# A minibinder for UPF0102 protein gll3754

The target is UPF0102 protein gll3754, from Gloeobacterales.

Target sequence: MDRRHRFALQAEIWVADHLAAQGGLVLARRWRCRGGEIDLVVRLGGVLCFVEVKARGGNSWDSAGWEAVGAVKQRRLLLAAALFLAAHPELARSVCRFDVALVGRDPGGGVRLVAYIAGAFEGSGR

Starting binder sequence: DEDSEKMKKNLKFLHRIFISLAKLEGKSSKIFKKLIKLYKEYLEKVKNTPSEKQPESQKEYVEEMVKILEEPN

A model of the two together, with the target as the first chain:
């Protein structure tokens, strides 16, 4: 496993633990379907969050939102969220959102949360 | 009220998903129609799963979702 794949996995674990420490209930990790994938599904504060964990790329802070998630990933995330909800009819009235956890490396080689963008799909996370 | 607002937010979320998927898959209505068909089956499951709280709200949810699914075609 190369360093980027290892860091991505480490970051997903770290973000899941981070959200759980805030009282989040992790419902799924790396949830997959045909053509789709969600890094994390977490119920936090009564909201069902579909979370994409993204390593910080470049120096542009202005591209830290939904647009920073490339079109292929956007399609996979959107499809997976729709299929996740279809597989869980009991969640039909859930308030849902897409979140982006932007992560980077700390000096010790661990995971550092750069930004957590709640509701990234609704527009700018700002 | 609170359940109604949650349902509206859920419907809005799914509507934006379908709009965005239509843009991303815009050259292939077949993929989108397969997703719509899958969601109609999902809505039948929702409709047929009794809600002790508000069975009529389940029906309204299904009807509004069908309306949304039929708009982007």
């Amino acid at each position: 496993m190369d360093r980027r794949h290892r860091f991505a996995l480490q970051a997903e674990i770290w973000v899941a633990d981070h959200l759980a420490a805030q009282g989040g209930l992790v419902l799924a990790r790396r949830w997959r379907c045909r053509g789709g994938e969600i890094d994390l599904v977490v119920r936090l504060g009564g909201v069902l969050c579909f979370v994409e964990v993204k390593a910080r790329g470049g120096n542009s802070w202005d591209s830290a939102g939904w647009e920073a998630v490339g079109a292929v990933k956007q399609r996979r995330l959107l499809l997976a969220a729709a299929l996740f909800l279809a597989a869980h009819p009991e969640l039909a009235r859930s308030v849902c959102r897409f979140d982006v956890a932007l992560v980077g490396r700390d000096p010790g080689g661990g995971v550092r949360l750069v930004a957590y963008i709640a509701g990234a799909f609704e527009g700018s996370g700002r | 009220d609170e359940d109604s607002e949650k349902m509206k937010k859920n419907l809005k979320f799914l509507h934006r998903i379908f709009i965005s998927l239509a843009k991303l898959e815009g050259k292939s209505s077949k993929i989108f129609k397969k997703l719509i068909k899958l969601y109609k089956e999902y809505l039948e499951k929702v409709k047929n799963t009794p809600s002790e709280k508000q069975p009529e709200s389940q029906k309204e949810y299904v009807e509004e979702m069908v309306k949304i699914l039929e708009e982007p075609n």

All structures and outcomes here are model predictions, and none has been checked by experiment.

## The second helix

In the first design, binder Val46 to Tyr left predicted affinity about the same. Valine, in the second helix, had only grazed target Ala92, and tyrosine made no steady contact, while neighbouring Lys45 lost its packing on target Pro89. The larger ring apparently found nothing to hold, and the starting design remained the running best.

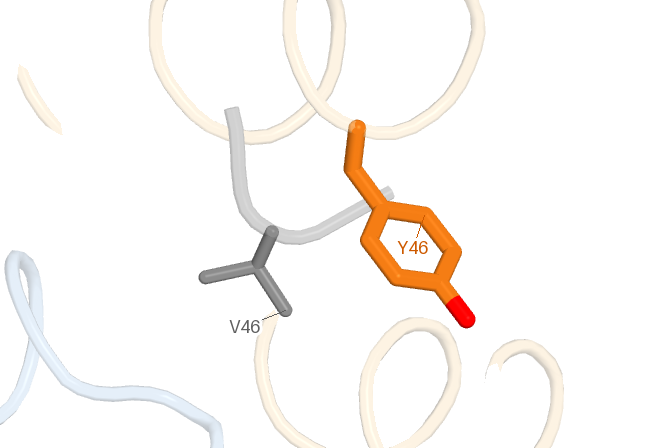
Binder Val46 to Tyr, with the old side chain in gray, the new in orange, and no target residue (otherwise blue) close enough to be drawn. The close-ups each come from a single predicted structure, whose polar contacts are dashed; the discussion ignores those that don't recur across predictions.

## The first helix and the target's Arg75 and Phe98

Binder Glu25 to Arg brought a large predicted loss. The glutamate had packed against target Arg75 and formed a salt bridge with it, whereas the arginine variant could not be placed with confidence. Turning an attraction into a meeting of positive charges is the probable cause.

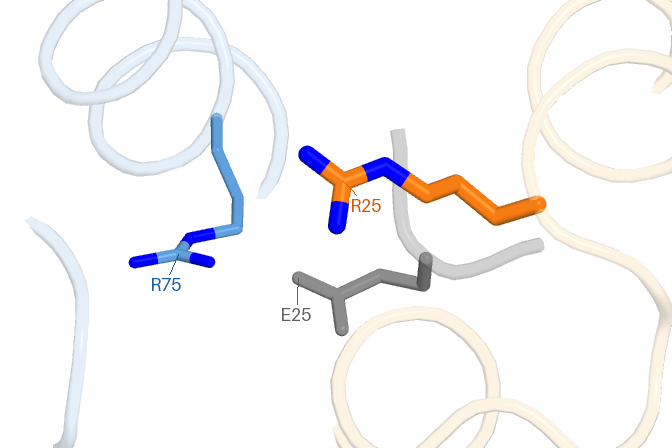
Binder Glu25 to Arg, laid onto the earlier pose beside target Arg75.

With binder Leu24 to Asp, the design was far less likely to bind, by the model. Leucine had rested against target Arg75, and aspartate gave no reliable pose. An acid near an arginine may sound attractive, but arginine also has a hydrocarbon stem, and this position seems to need nonpolar packing.

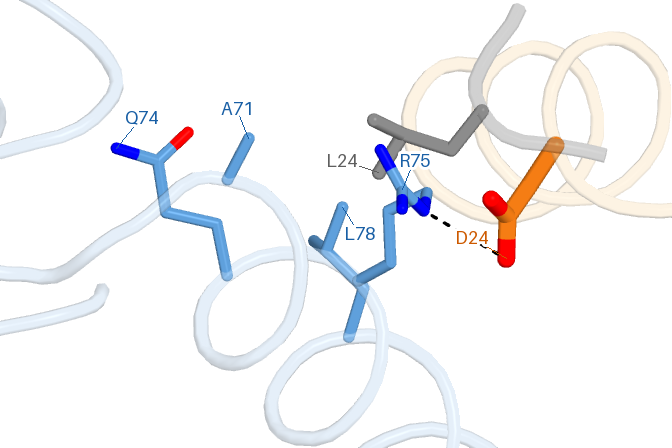
Binder Leu24 to Asp, with target Ala71, Gln74, Arg75 and Leu78.

The modelled interface deteriorated sharply with binder Phe13 to Gly. The ring had nestled among target Phe50, Leu85, Cys96, Arg97 and Phe98, and without it the model settled on no convincing arrangement. Glycine presumably left this largely hydrophobic patch uncovered, and its flexibility may also have weakened the helix. None of these replacements was kept.

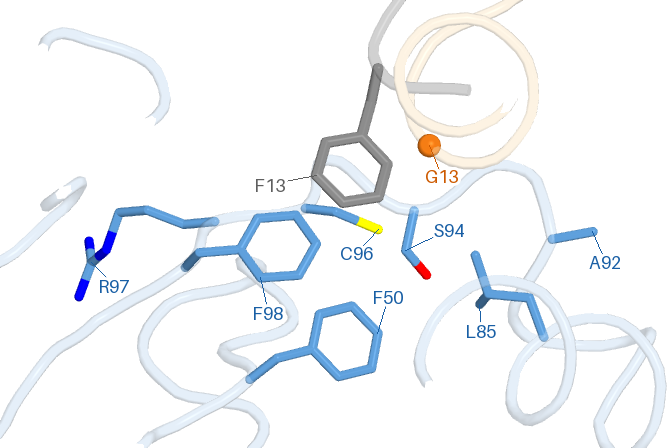
Binder Phe13 to Gly, with target Phe50, Leu85, Ala92, Ser94, Cys96, Arg97 and Phe98.

## The binder's N-terminal end

Predicted affinity was higher after binder Met7 to Ala. Both side chains merely brushed target Arg93, so the differences lay elsewhere. Binder Asn10 gained packing on Ser94, Arg16 a hydrogen bond to the backbone of Glu122, and Leu35 packing on Ala82. In exchange, binder Asp3 lost its salt bridge to Arg93, and Phe13 its contact with Leu85.

Alanine is small and favors helices, which may have helped this end settle, though the contacts offer no clear explanation. This design became the running best, and Ala7 was carried forward.

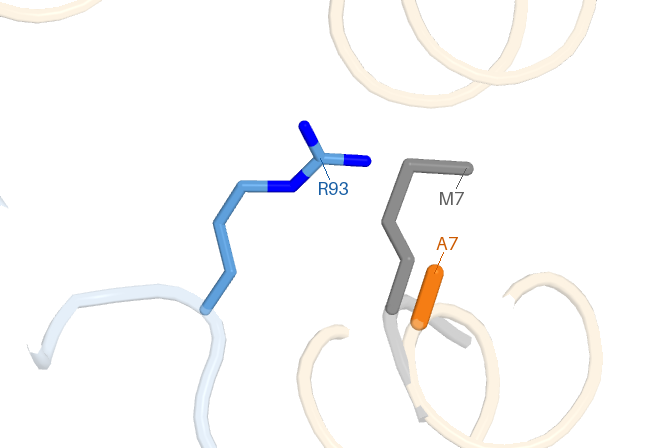
Binder Met7 to Ala, near target Arg93.

On that background, binder Asp3 to Glu produced a large predicted loss. Aspartate by now had no steady partner, and the longer glutamate reached far enough to pack on target Arg93. However, binder Tyr61 lost its packing on that arginine, and Arg16 its hydrogen bond to Glu122. The new contact may have come at the expense of more useful ones, and Asp3 stayed.

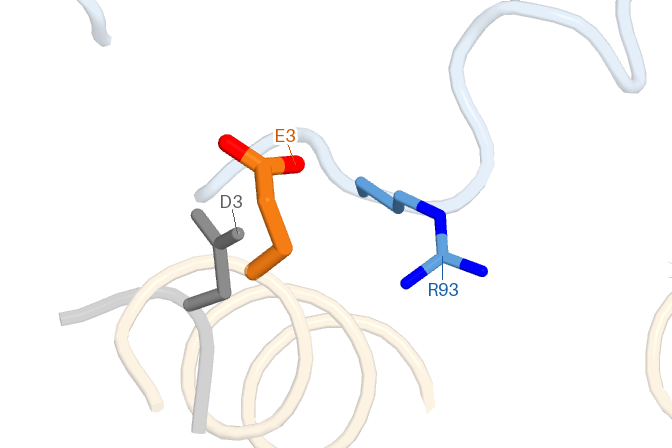
Binder Asp3 to Glu, beside target Arg93.

## Near the target's Phe121

Binder Ser20 to Leu made binding much less likely, by the model. Serine, in the first helix, had lightly touched target Leu78 and Phe121, and leucine packed against both, as a hydrophobic side chain might. Yet further along the helix, binder Asn10 lost its packing on Arg93 and Ser94, and Arg16 its hydrogen bond to Glu122.

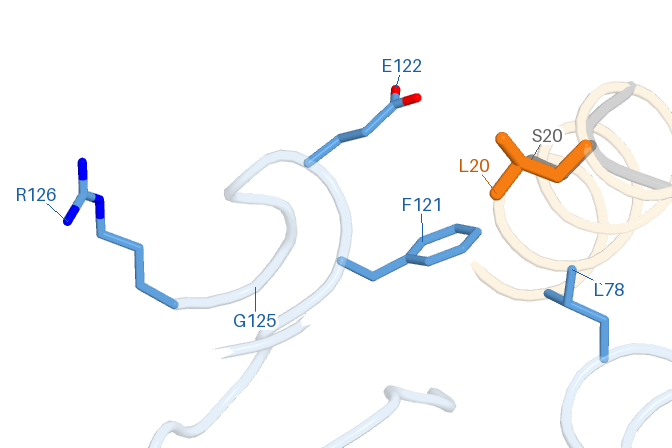
Binder Ser20 to Leu, with target Leu78, Phe121, Glu122, Gly125 and Arg126.

Binder Ser20 to Ala also gave far lower predicted affinity. Alanine packed on target Phe121, but binder Asn10 lost the same packing contacts, along with its hydrogen bond to the backbone of Ala92. Since alanine is small, crowding cannot account for both results. Each replacement removed a hydroxyl, so serine's polarity may help set the helix's position, although it showed no hydrogen bond to the target. Ser20 was retained.

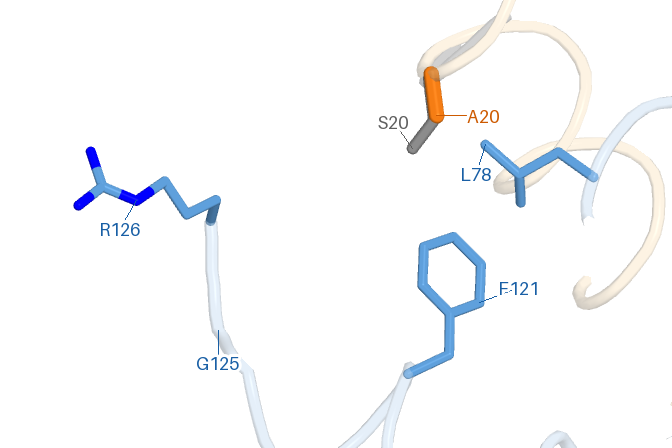
Binder Ser20 to Ala, with target Leu78, Phe121, Gly125 and Arg126.

## Between the helices and the target's loops

A large predicted loss followed binder Gln58 to Arg. In the third helix, glutamine had skimmed target Arg93, whereas arginine made only a glancing contact with Pro89. Binder Tyr61 lost its packing on Arg93, and Arg16 its hydrogen bond to Glu122. A positive charge so near Arg93 may have been repelled, and the replacement was dropped.

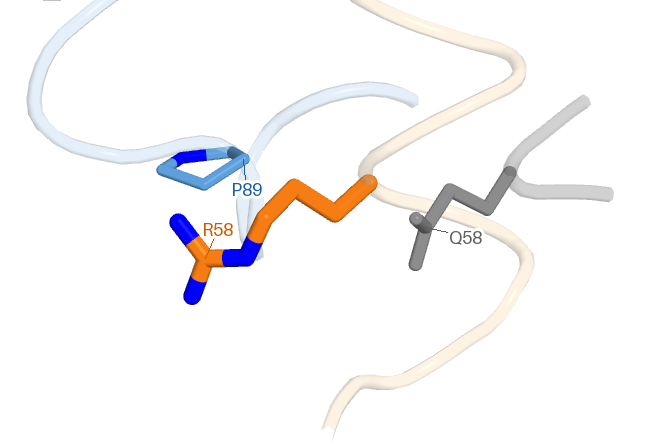
Binder Gln58 to Arg, with the old binder laid onto the new pose near target Pro89.

With binder His15 to Phe, the modelled interface improved greatly. Neither residue at this first-helix position made steady contact with the target, but the pose shifted. Binder Asp3 and Lys6 now packed on Arg93, and Phe13 regained Leu85, while Lys6 and Lys9 left Val95 and Asn10 lost its packing on Arg93.

The effect therefore seems indirect: a more hydrophobic ring may have changed how the binder's helices sit together, and so the surface they present. This design, carrying Ala7 and Phe15, became the running best.

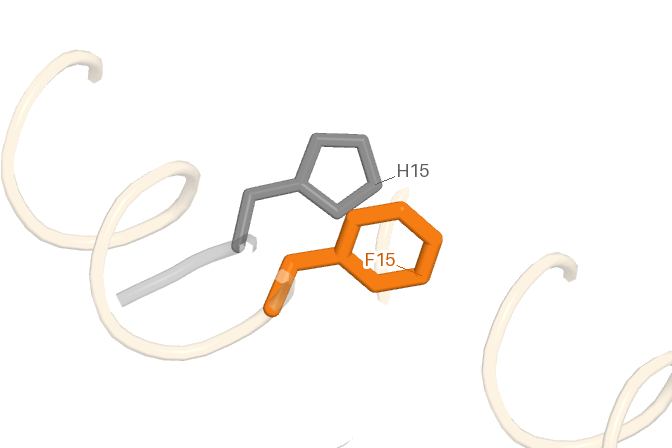
Binder His15 to Phe, with no target residue close enough to be drawn.

Predicted affinity fell steeply with binder Arg16 to Lys. Like arginine, lysine packed on target Phe121 and Glu122 and formed a salt bridge with the latter. Elsewhere, binder Asn10 lost its hydrogen bond to Ala92, Phe18 its packing on Ala82, and Leu21 its packing on Leu79. The local contacts do not explain the loss, though arginine's broad, flat tip may position the helix in a way lysine cannot. Arg16 remained.

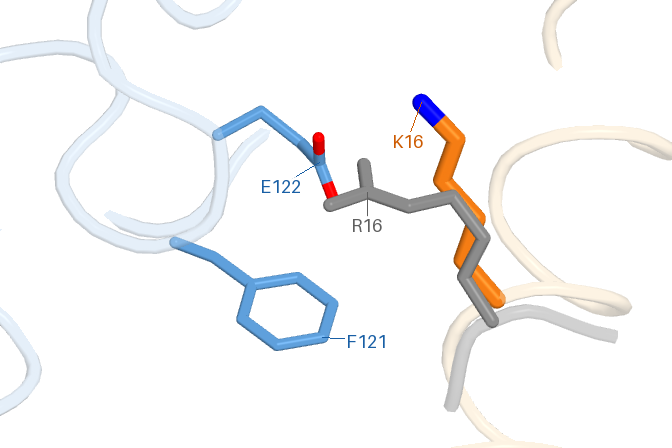
Binder Arg16 to Lys, with target Phe121 and Glu122.

## The target's loop around Ala92

Binder Pro55 to Trp left the design far less likely to bind, by the model. Proline, in the third helix, had fitted against target Pro89, Ala92 and Arg93, and tryptophan kept Ala92 and Arg93 but lost Pro89. Across the interface, binder Phe18, Leu21 and Leu24 came away from Ala82, Leu79 and Ala71, respectively. A bulky ring in place of compact, rigid proline may have levered the binder out of position, and it was not kept.

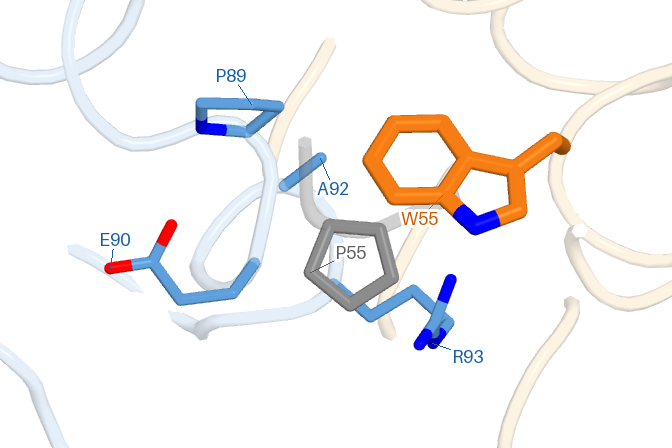
Binder Pro55 to Trp, with the old binder laid onto the new pose beside target Pro89, Glu90, Ala92 and Arg93.

For binder Asn10 to Gln, the predicted loss was large. From the first helix, asparagine had hydrogen-bonded to the backbone of target Ala92 and Ser94. Glutamine bonded to the backbone of Leu91 and Ser94 and packed on Leu85, Ala92 and Cys96. Meanwhile, binder Pro55 lost Pro89 and Ala92, and Lys59 lost Ala86. The extra methylene seems to have changed the spacing to the loop at the third helix's expense, so Asn10 stayed.

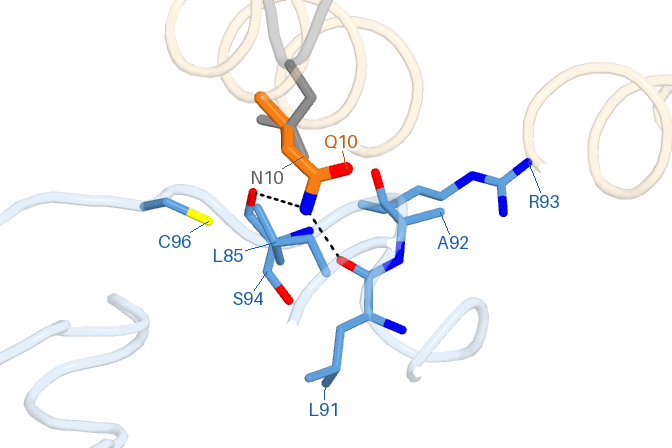
Binder Asn10 to Gln, with target Leu85, Leu91, Ala92, Arg93, Ser94 and Cys96.

## The two ends of the interface

The modelled interface deteriorated markedly after binder Ser51 to Lys. Serine, at the start of the third helix, had hydrogen-bonded to target Arg93 through both backbone and side chain. Lysine made no lasting contact, the pose moved, and binder Asn10 lost its hydrogen bond to Ala92. Losing the serine's hold probably mattered, perhaps compounded by charge repulsion. The running best was unchanged.

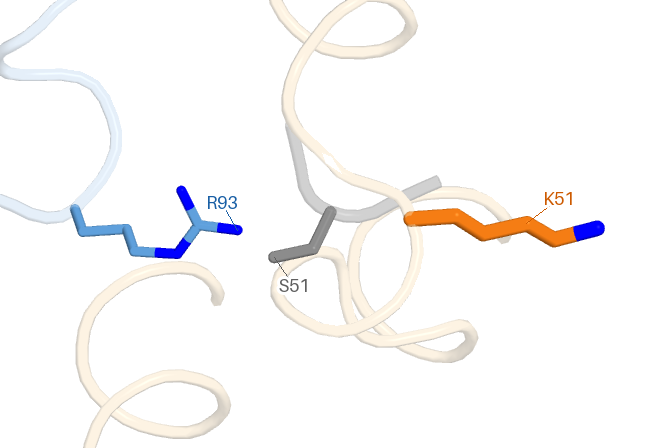
Binder Ser51 to Lys, near target Arg93.

At the opposite end, binder Leu24 to Ile gave much lower predicted affinity. In the running best, leucine spanned target Ala71, Gln74 and Arg75, but isoleucine reached only Arg75. Binder Pro55 also lost its packing on Pro89 and Ala92. Isoleucine branches closer to the backbone, and together with the aspartate result this suggests that the site needs leucine's shape as well as its nonpolar character. Leu24 was retained.

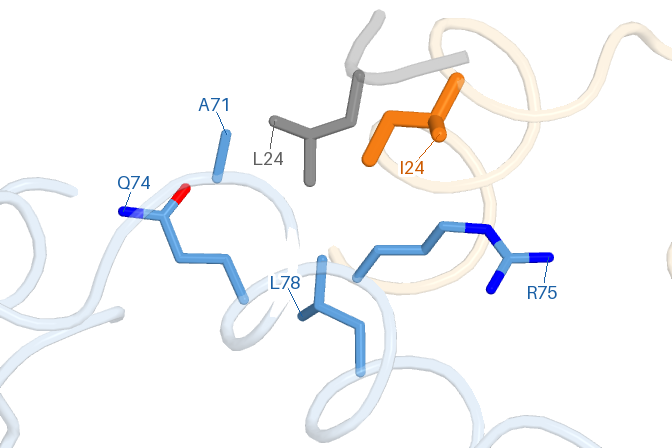
Binder Leu24 to Ile, with target Ala71, Gln74, Arg75 and Leu78.

Binder Ser51 to Pro led to a large predicted loss and was not kept. The hydrogen bonds to target Arg93 disappeared and the pose shifted, with binder Lys6 leaving Arg93 and Leu14 leaving Ala82. Proline is uncharged, so repulsion cannot be what it shared with lysine. The loss of serine's hydrogen bonding is the likelier common cause.

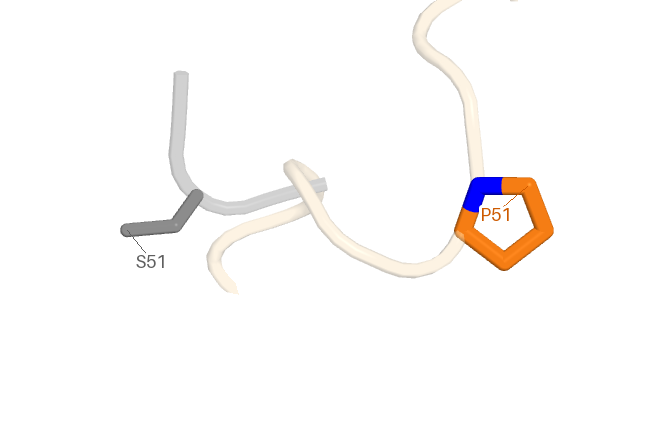
Binder Ser51 to Pro, with the old binder laid onto the new pose and no target residue close enough to be drawn.

## The whole interface

The best design overall carried Met7 to Ala and His15 to Phe. It was far more likely to bind than the starting design, by the model, and its interface was predicted with confidence.

Final binder sequence: DEDSEKAKKNLKFLFRIFISLAKLEGKSSKIFKKLIKLYKEYLEKVKNTPSEKQPESQKEYVEEMVKILEEPN

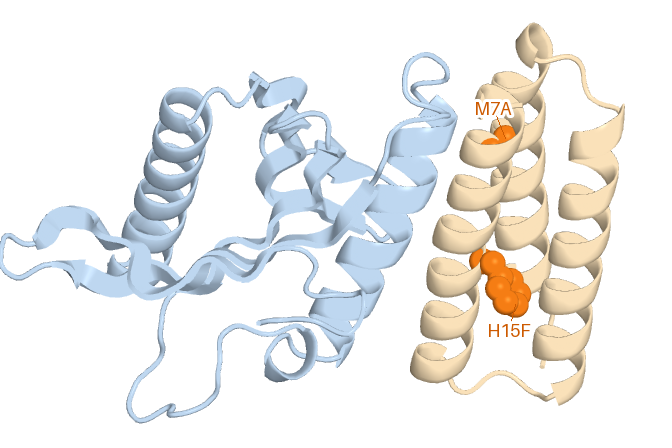
The final complex, with the target in pale blue, the binder in pale orange, and the side chains that differ from the start as orange spheres.

For this target, the predictions favor a hydrophobic helix face held by well-placed polar groups. Binder Phe13 supplies an aromatic ring to target Phe50, Leu85, Cys96 and Phe98, alongside packing from Leu14, Ile17, Phe18 and Leu21, which were never varied. Near target Arg75, the model prefers leucine at binder position 24 and glutamate at 25. Near target Phe121 and Glu122, it prefers arginine at 16 and serine at 20.

Along the target's loop from Pro89 to Ser94, the predictions favor short hydrogen-bonding side chains at binder positions 10 and 51, compact proline at 55 and neutral glutamine at 58. They also favor alanine at 7 and phenylalanine at 15, probably for indirect reasons. They argue against positive charges facing target Arg75 or Arg93, bulk at binder position 55, and assuming that a conservative replacement is harmless, since even those that added local contacts could disturb the fit elsewhere.